# Designing an antibody Fv against the exodeoxyribonuclease 7 small subunit

The target is the bacterial exodeoxyribonuclease 7 small subunit: MAKAQQTFEKRLERVREITALLESGDLPLEQGVKLFQEGVALSKECAAELEQARIIVESAGQESSAQNGMAPGDEA

The starting binder, with heavy (HC) and light (LC) chains each numbered sequentially: VH: EVQLVESGGGLVKPGGSLKLSCTASGFTFSNYSMSWVRQTPEKRLEWVAFIRAIRGRAYYPDTVKGRFTISRDNAENTLYLQMSSLKSEDTAIYYCARIEYLVAAYWGLGTTLTVSS VL: DIQMTQSPSSLSASLGGRVTITCKASQDILTELAWYQHKPGKGPRLLIHYASTLEPGIPSRFSGSGSGRDYSFSISNLEPEDVATYYCLQYYDDDSFGAGTKLELK

All structures here are computed rather than measured, so read every effect on binding as a prediction.

## The CDR1 and CDR3 loops

What happens to affinity when HC T28N is introduced? HC Thr28 hydrogen-bonds to target Gln31 through both backbone and side chain.

Prediction: Affinity falls. The model cannot place the complex reliably, so the cause is unclear and the starting design stays.

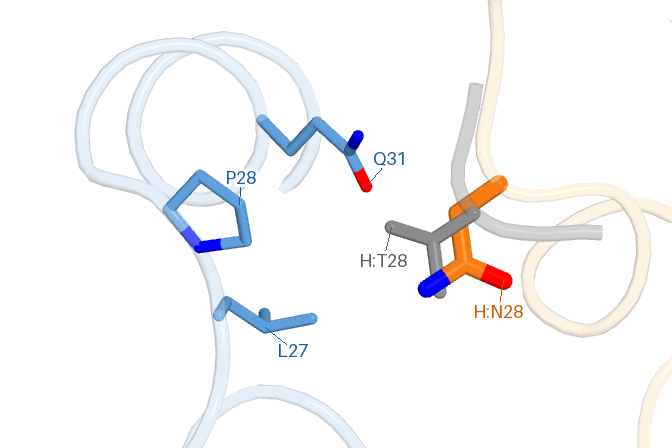
HC T28N near target Leu27, Pro28 and Gln31, with the old side chain gray, the new one orange and target residues blue. These views use one predicted model apiece and draw its polar contacts as dashes; a bond that most other predictions lack is treated as absent in the text.

Is LC E32Q an upgrade? LC Glu32 forms a salt bridge with target Arg11.

Prediction: Yes, an upgrade, and it becomes the best design so far. LC Gln32 hydrogen-bonds to both Arg11 and Glu49 of the target. A neutral amide can probably serve these oppositely charged neighbors without repelling either.

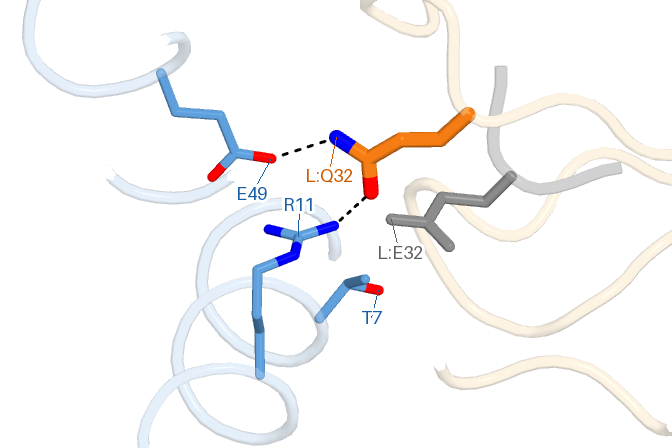
LC E32Q with target Thr7, Arg11 and Glu49.

Do HC L102V and LC Q32E together disrupt association? HC Leu102 rests against target Arg11, while LC Gln32 links target Arg11 and Glu49.

Prediction: Yes, association is disrupted, and both swaps are dropped. HC Val102 contacts target Lys10 and Arg11. LC Glu32 regains its salt bridge but sits near target Glu49. That repulsion may contribute, though the valine could share the blame.

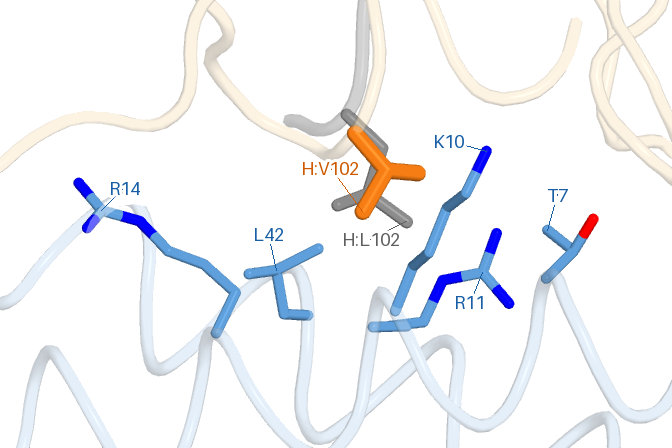
HC L102V with target Thr7, Lys10, Arg11, Arg14 and Leu42.

How does affinity respond to HC N31W with LC Y92L? HC Asn31 touches target Leu21, and LC Tyr92 touches target Ala4. Their backbones hydrogen-bond to target Arg14 and Thr7, respectively.

Prediction: Affinity holds steady, and neither swap is kept. HC Trp31 retains the backbone bond and spreads across target Leu21, Leu27, Gln31 and Leu35, while LC Leu92 only grazes target Lys3 and Thr7. A gain and a loss may cancel, or neither may matter much.

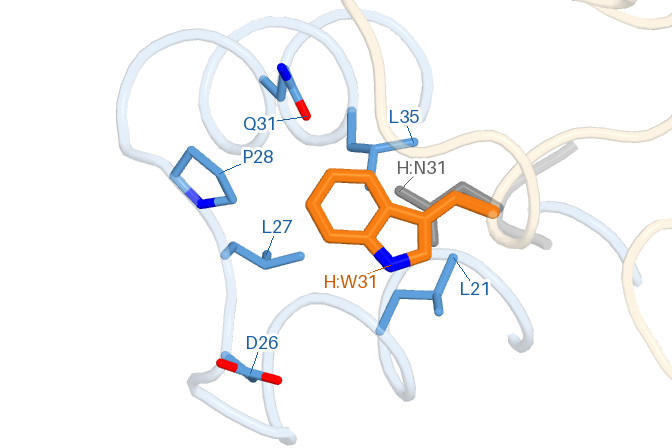
HC N31W with target Leu21, Leu27, Gln31 and Leu35.

## HC CDR2 and the CDR3 loops

Is HC R52H with HC L102Y an upgrade? HC Arg52 forms salt bridges with target Glu13 and Glu17, and HC Leu102 leans on target Arg11.

Prediction: No, a downgrade, so both are discarded. No dependable binding arrangement emerges, and either swap could be responsible.

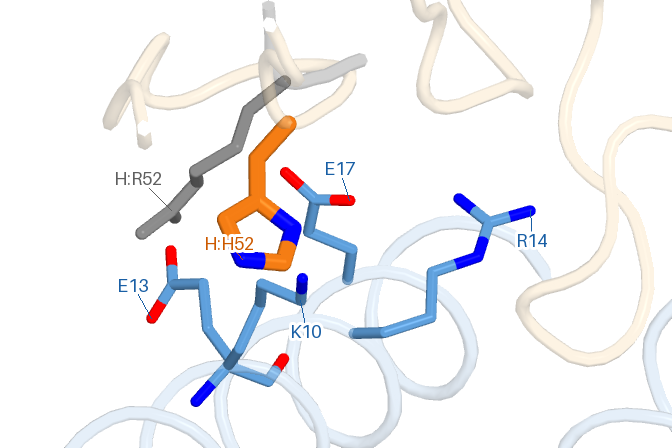
HC R52H with target Lys10, Glu13, Arg14 and Glu17.

Does HC R52D disrupt association? It reverses the charge of the arginine paired with target Glu13 and Glu17.

Prediction: No, association is promoted, making this the best design so far. HC Asp52 lies against target Glu13 and near Glu17, which looks repulsive. However, HC Arg55 now forms a salt bridge with Glu13, albeit close to target Arg16. Elsewhere, HC Thr28 loses a hydrogen bond to target Gln31, and HC Arg98 no longer crowds target Lys34. The shorter side chain may let the loop settle differently, with a neighbor supplying the positive charge.

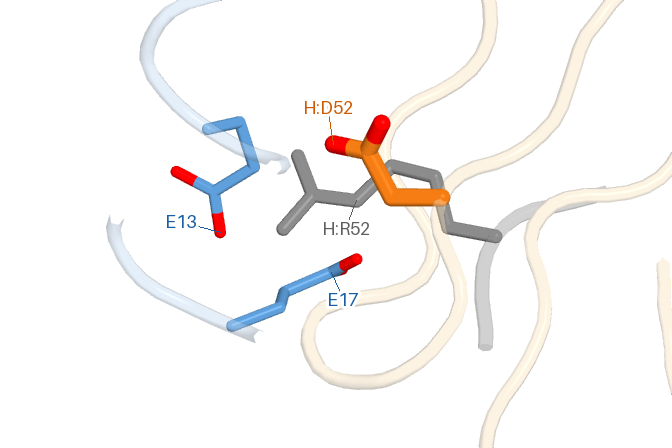
HC R52D with target Glu13 and Glu17.

What does HC F50L do to affinity? The ring of HC Phe50 lies against target Lys10.

Prediction: Affinity falls sharply, so phenylalanine stays. HC Leu50 makes no lasting target contact, and LC Asp94 loses its hydrogen bond to target Gln6. A new bond from HC Tyr106 to target Lys34 does not compensate. The broad ring probably supports the hydrocarbon part of Lys10 in a way leucine cannot.

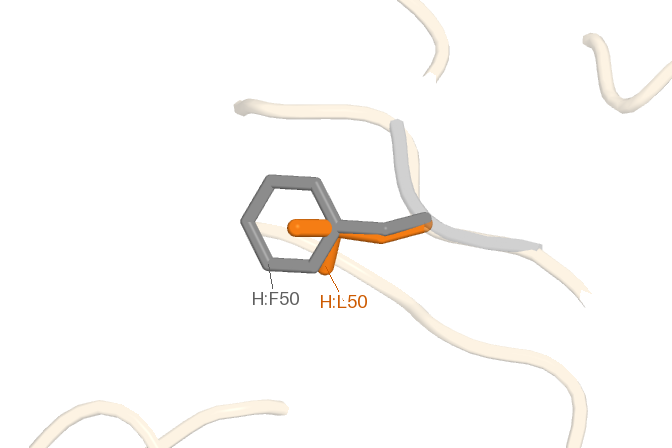
HC F50L, with the old binder overlaid on the new pose and no target residue near enough to draw.

Is HC D52R with HC I54L an upgrade? HC Asp52 sits by target Glu13 and Glu17, while HC Ile54 touches Glu17 and hydrogen-bonds to it through the backbone.

Prediction: No, a large downgrade, and neither is kept. HC Arg52 recovers both salt bridges, but HC Leu54 loses touch with the target. The backbone bond from HC Ala53 to Glu17 disappears, as does the bridge from HC Arg55 to Glu13. The loop's overall fit seems to outweigh the restored bridges, though the two swaps cannot be separated.

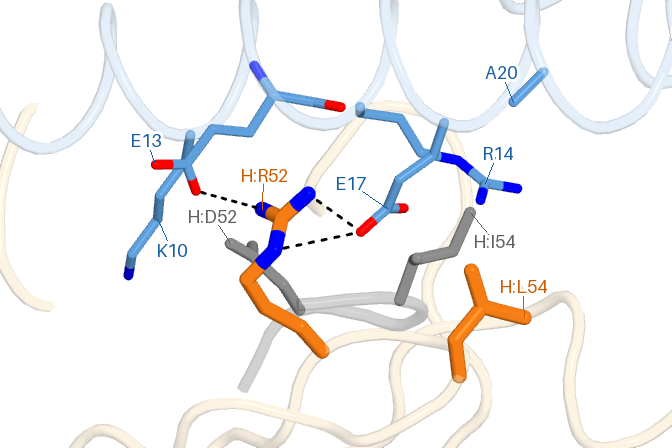
HC D52R and I54L with target Lys10, Glu13, Arg14, Glu17 and Ala20.

Do LC Y92P and LC D93E disrupt association? LC Tyr92 now contacts target Glu49. LC Asp93 touches target Lys3 and Ala4, hydrogen-bonding to the latter's backbone.

Prediction: Yes, association is severely disrupted, and the pair is dropped. LC Pro92 meets target Thr7, and LC Glu93 forms a salt bridge with target Lys10. Meanwhile HC Phe50, Tyr59 and Tyr101 lose their contacts with target Lys10, Gln6 and Gln37, respectively. Proline may reshape the loop, or glutamate may draw Lys10 away.

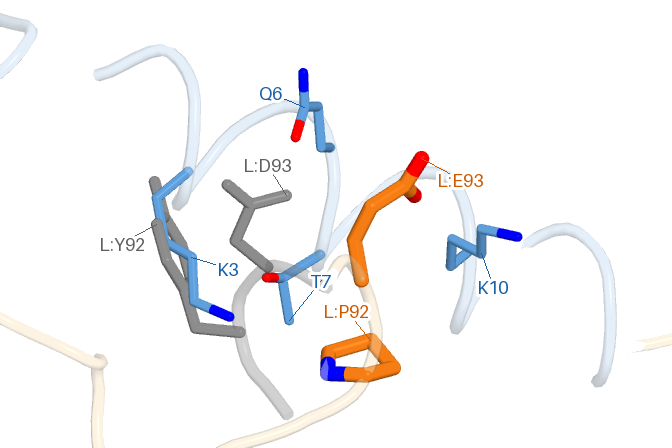
LC Y92P and D93E with target Lys3, Gln6, Thr7 and Lys10, the old binder overlaid on the new pose.

What happens to affinity with HC D52R and HC A53E? HC Asp52 neighbors target Glu13 and Glu17, and the backbone of HC Ala53 hydrogen-bonds to Glu17.

Prediction: Affinity falls steeply, and both swaps are set aside. The pose is too uncertain to read contacts from. Undoing R52D may hurt, as might adding a glutamate beside target Glu17.

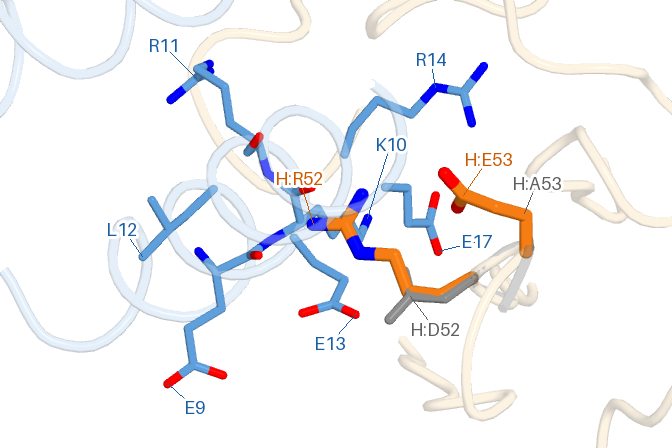
HC D52R and A53E near target Glu13, Arg14 and Glu17, the variant overlaid on the earlier design's pose.

## The LC loops and the HC contacts

Is LC L30N an upgrade? LC Leu30 just brushes target Ala48 and Gln52.

Prediction: No, more of a sidegrade, so leucine stays. LC Asn30 finds no consistent partner, and LC Asp93 slips off target Lys3. These peripheral contacts apparently contribute little.

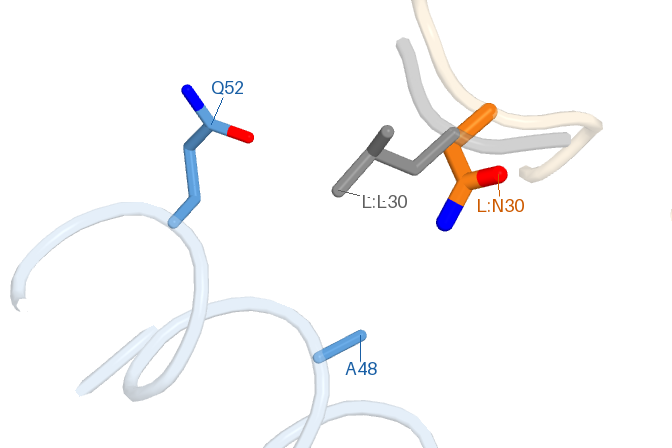
LC L30N with target Ala48 and Gln52.

Do LC Y50D and LC Y92H disrupt association? LC Tyr50 lies against target Glu45, and LC Tyr92 against target Glu49.

Prediction: No, association is promoted, and both swaps join the best design so far. LC Asp50 sits near the like-charged Glu45, while LC His92 makes only glancing contact with target Thr7, Arg11 and Gln52. These contacts do not explain the gain, and neither swap can be credited alone.

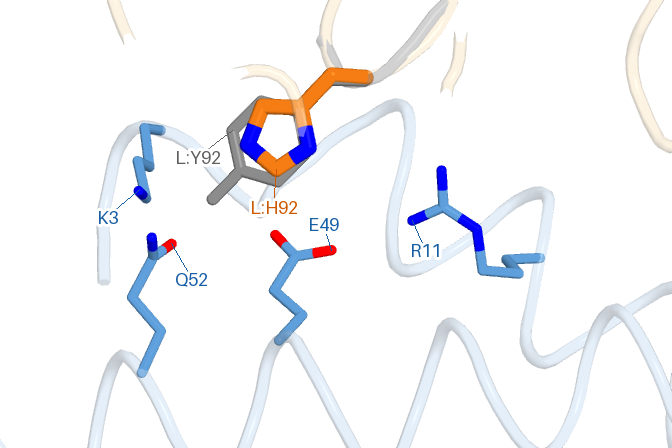
LC Y92H with target Lys3, Arg11, Glu49 and Gln52.

How does affinity change with LC D93G? By now, LC Asp93 only skims target Lys3 and Thr7.

Prediction: Affinity stays about level, and the swap is not adopted. LC Gly93 makes a backbone hydrogen bond to target Thr7, and the aspartate side chain seems dispensable here.

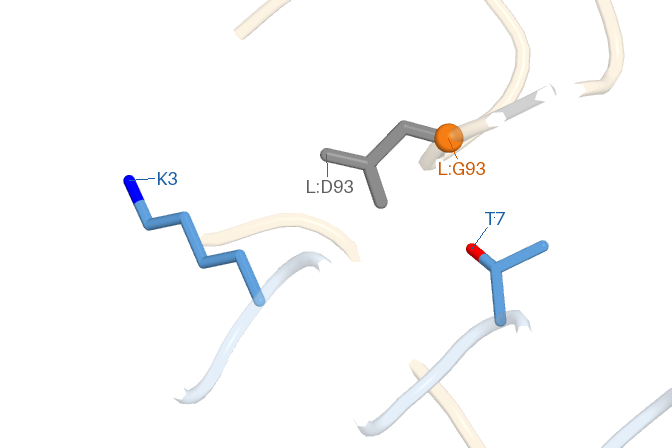
LC D93G with target Lys3 and Thr7.

Is HC F50I an upgrade? HC Phe50 still rests against target Lys10.

Prediction: No, a downgrade, so phenylalanine remains. HC Ile50 scarcely reaches Lys10, and a new hydrogen bond from LC Asp93 to target Thr7 does not make up the difference. As with leucine, a branched aliphatic side chain seems a poor substitute for the flat ring.

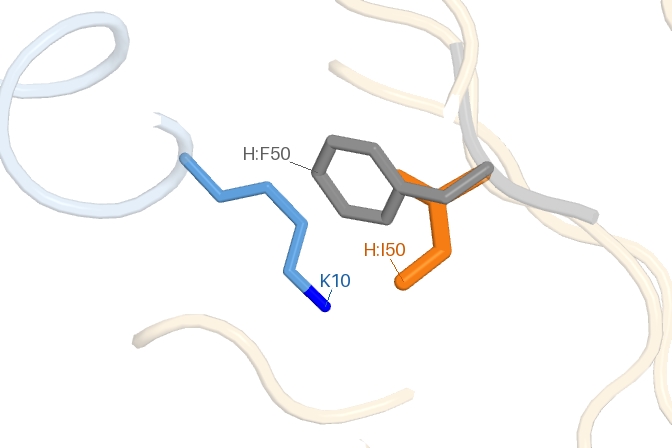
HC F50I with target Lys10.

Do HC T28I and LC Q32D disrupt association? HC Thr28 now has no regular target contact. LC Gln32 hydrogen-bonds to target Arg11 and touches target Glu45.

Prediction: Yes, association is disrupted, and neither carries forward. HC Ile28 grazes target Gln31. LC Asp32 forms a salt bridge with Arg11 but lies near Glu45, and LC Tyr91 loses its backbone bond to Arg11. This fits an acid being unwelcome at LC 32, although the isoleucine may also contribute.

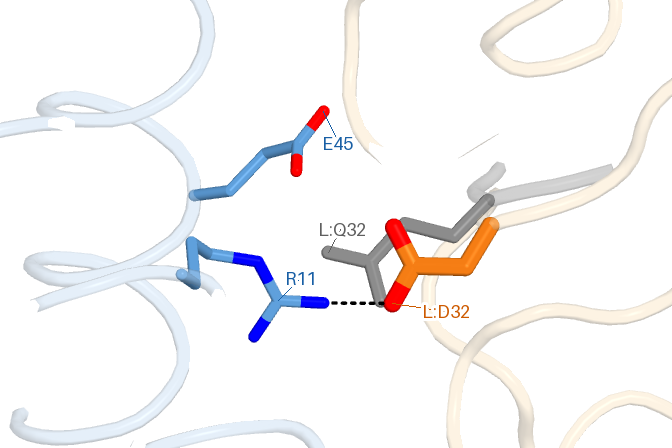
LC Q32D with target Arg11 and Glu45.

What happens to affinity when HC Y101F is introduced? HC Tyr101 lies across target Gln37, Glu38 and Ala41, with a backbone hydrogen bond to Glu38.

Prediction: Affinity holds steady, and tyrosine is retained. HC Phe101 preserves all these contacts, suggesting that the hydroxyl adds little.

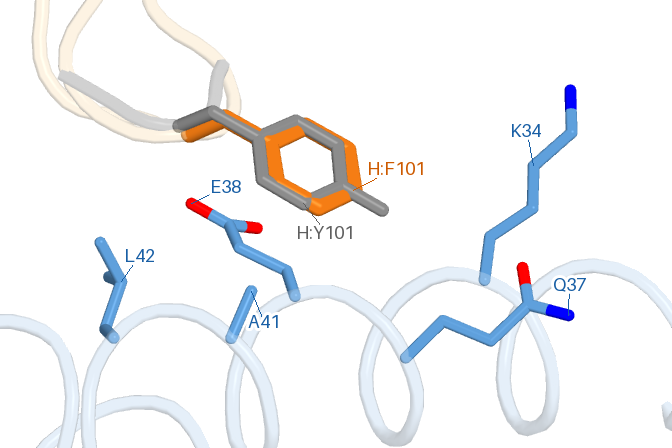
HC Y101F with target Lys34, Gln37, Glu38, Ala41 and Leu42.

## The whole interface

The best design overall carries HC R52D and LC E32Q, Y50D and Y92H. It is predicted to bind far better than the start, with moderate confidence in the modeled interface.

Its sequence is: VH: EVQLVESGGGLVKPGGSLKLSCTASGFTFSNYSMSWVRQTPEKRLEWVAFIDAIRGRAYYPDTVKGRFTISRDNAENTLYLQMSSLKSEDTAIYYCARIEYLVAAYWGLGTTLTVSS VL: DIQMTQSPSSLSASLGGRVTITCKASQDILTQLAWYQHKPGKGPRLLIHDASTLEPGIPSRFSGSGSGRDYSFSISNLEPEDVATYYCLQYHDDDSFGAGTKLELK

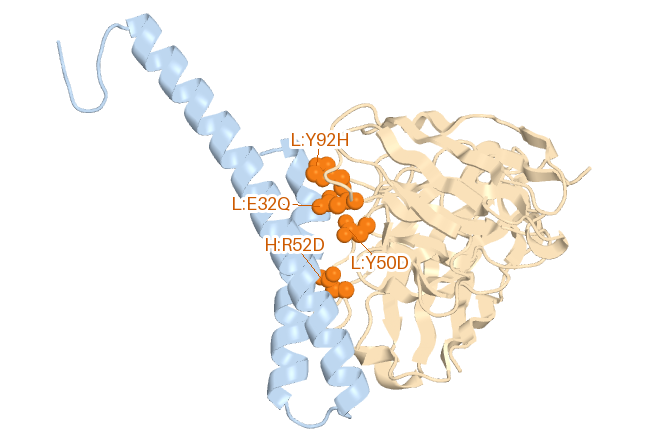
The final complex, with the target pale blue, the binder pale orange and side chains that differ from the start as orange spheres.

What does this target want from a binder? Around target Lys10 and Arg11, the predictions favor an aromatic ring at HC 50 and a neutral amide at LC 32. HC Trp47, Tyr59 and Leu102 also surround Lys10, and both designs that replace Leu102 fare worse, though each includes a second swap.

Facing target Glu9, Glu13 and Glu17, the predictions favor aspartate over arginine at HC 52. HC Arg55 and Arg57 supply the salt bridges, while the backbones of HC Ala53 and Ile54 hold Glu17. At HC 101, either tyrosine or phenylalanine covers target Gln37 to Ala41. LC Asp50 and His92 are supported only as a pair, and LC 30 and 93 appear tolerant.

The predictions argue against leucine or isoleucine at HC 50, asparagine at HC 28, acids at LC 32, and LC Pro92 combined with Glu93. On this surface of mixed charges, an extra salt bridge is a poor guide to predicted affinity unless the neighboring contacts survive.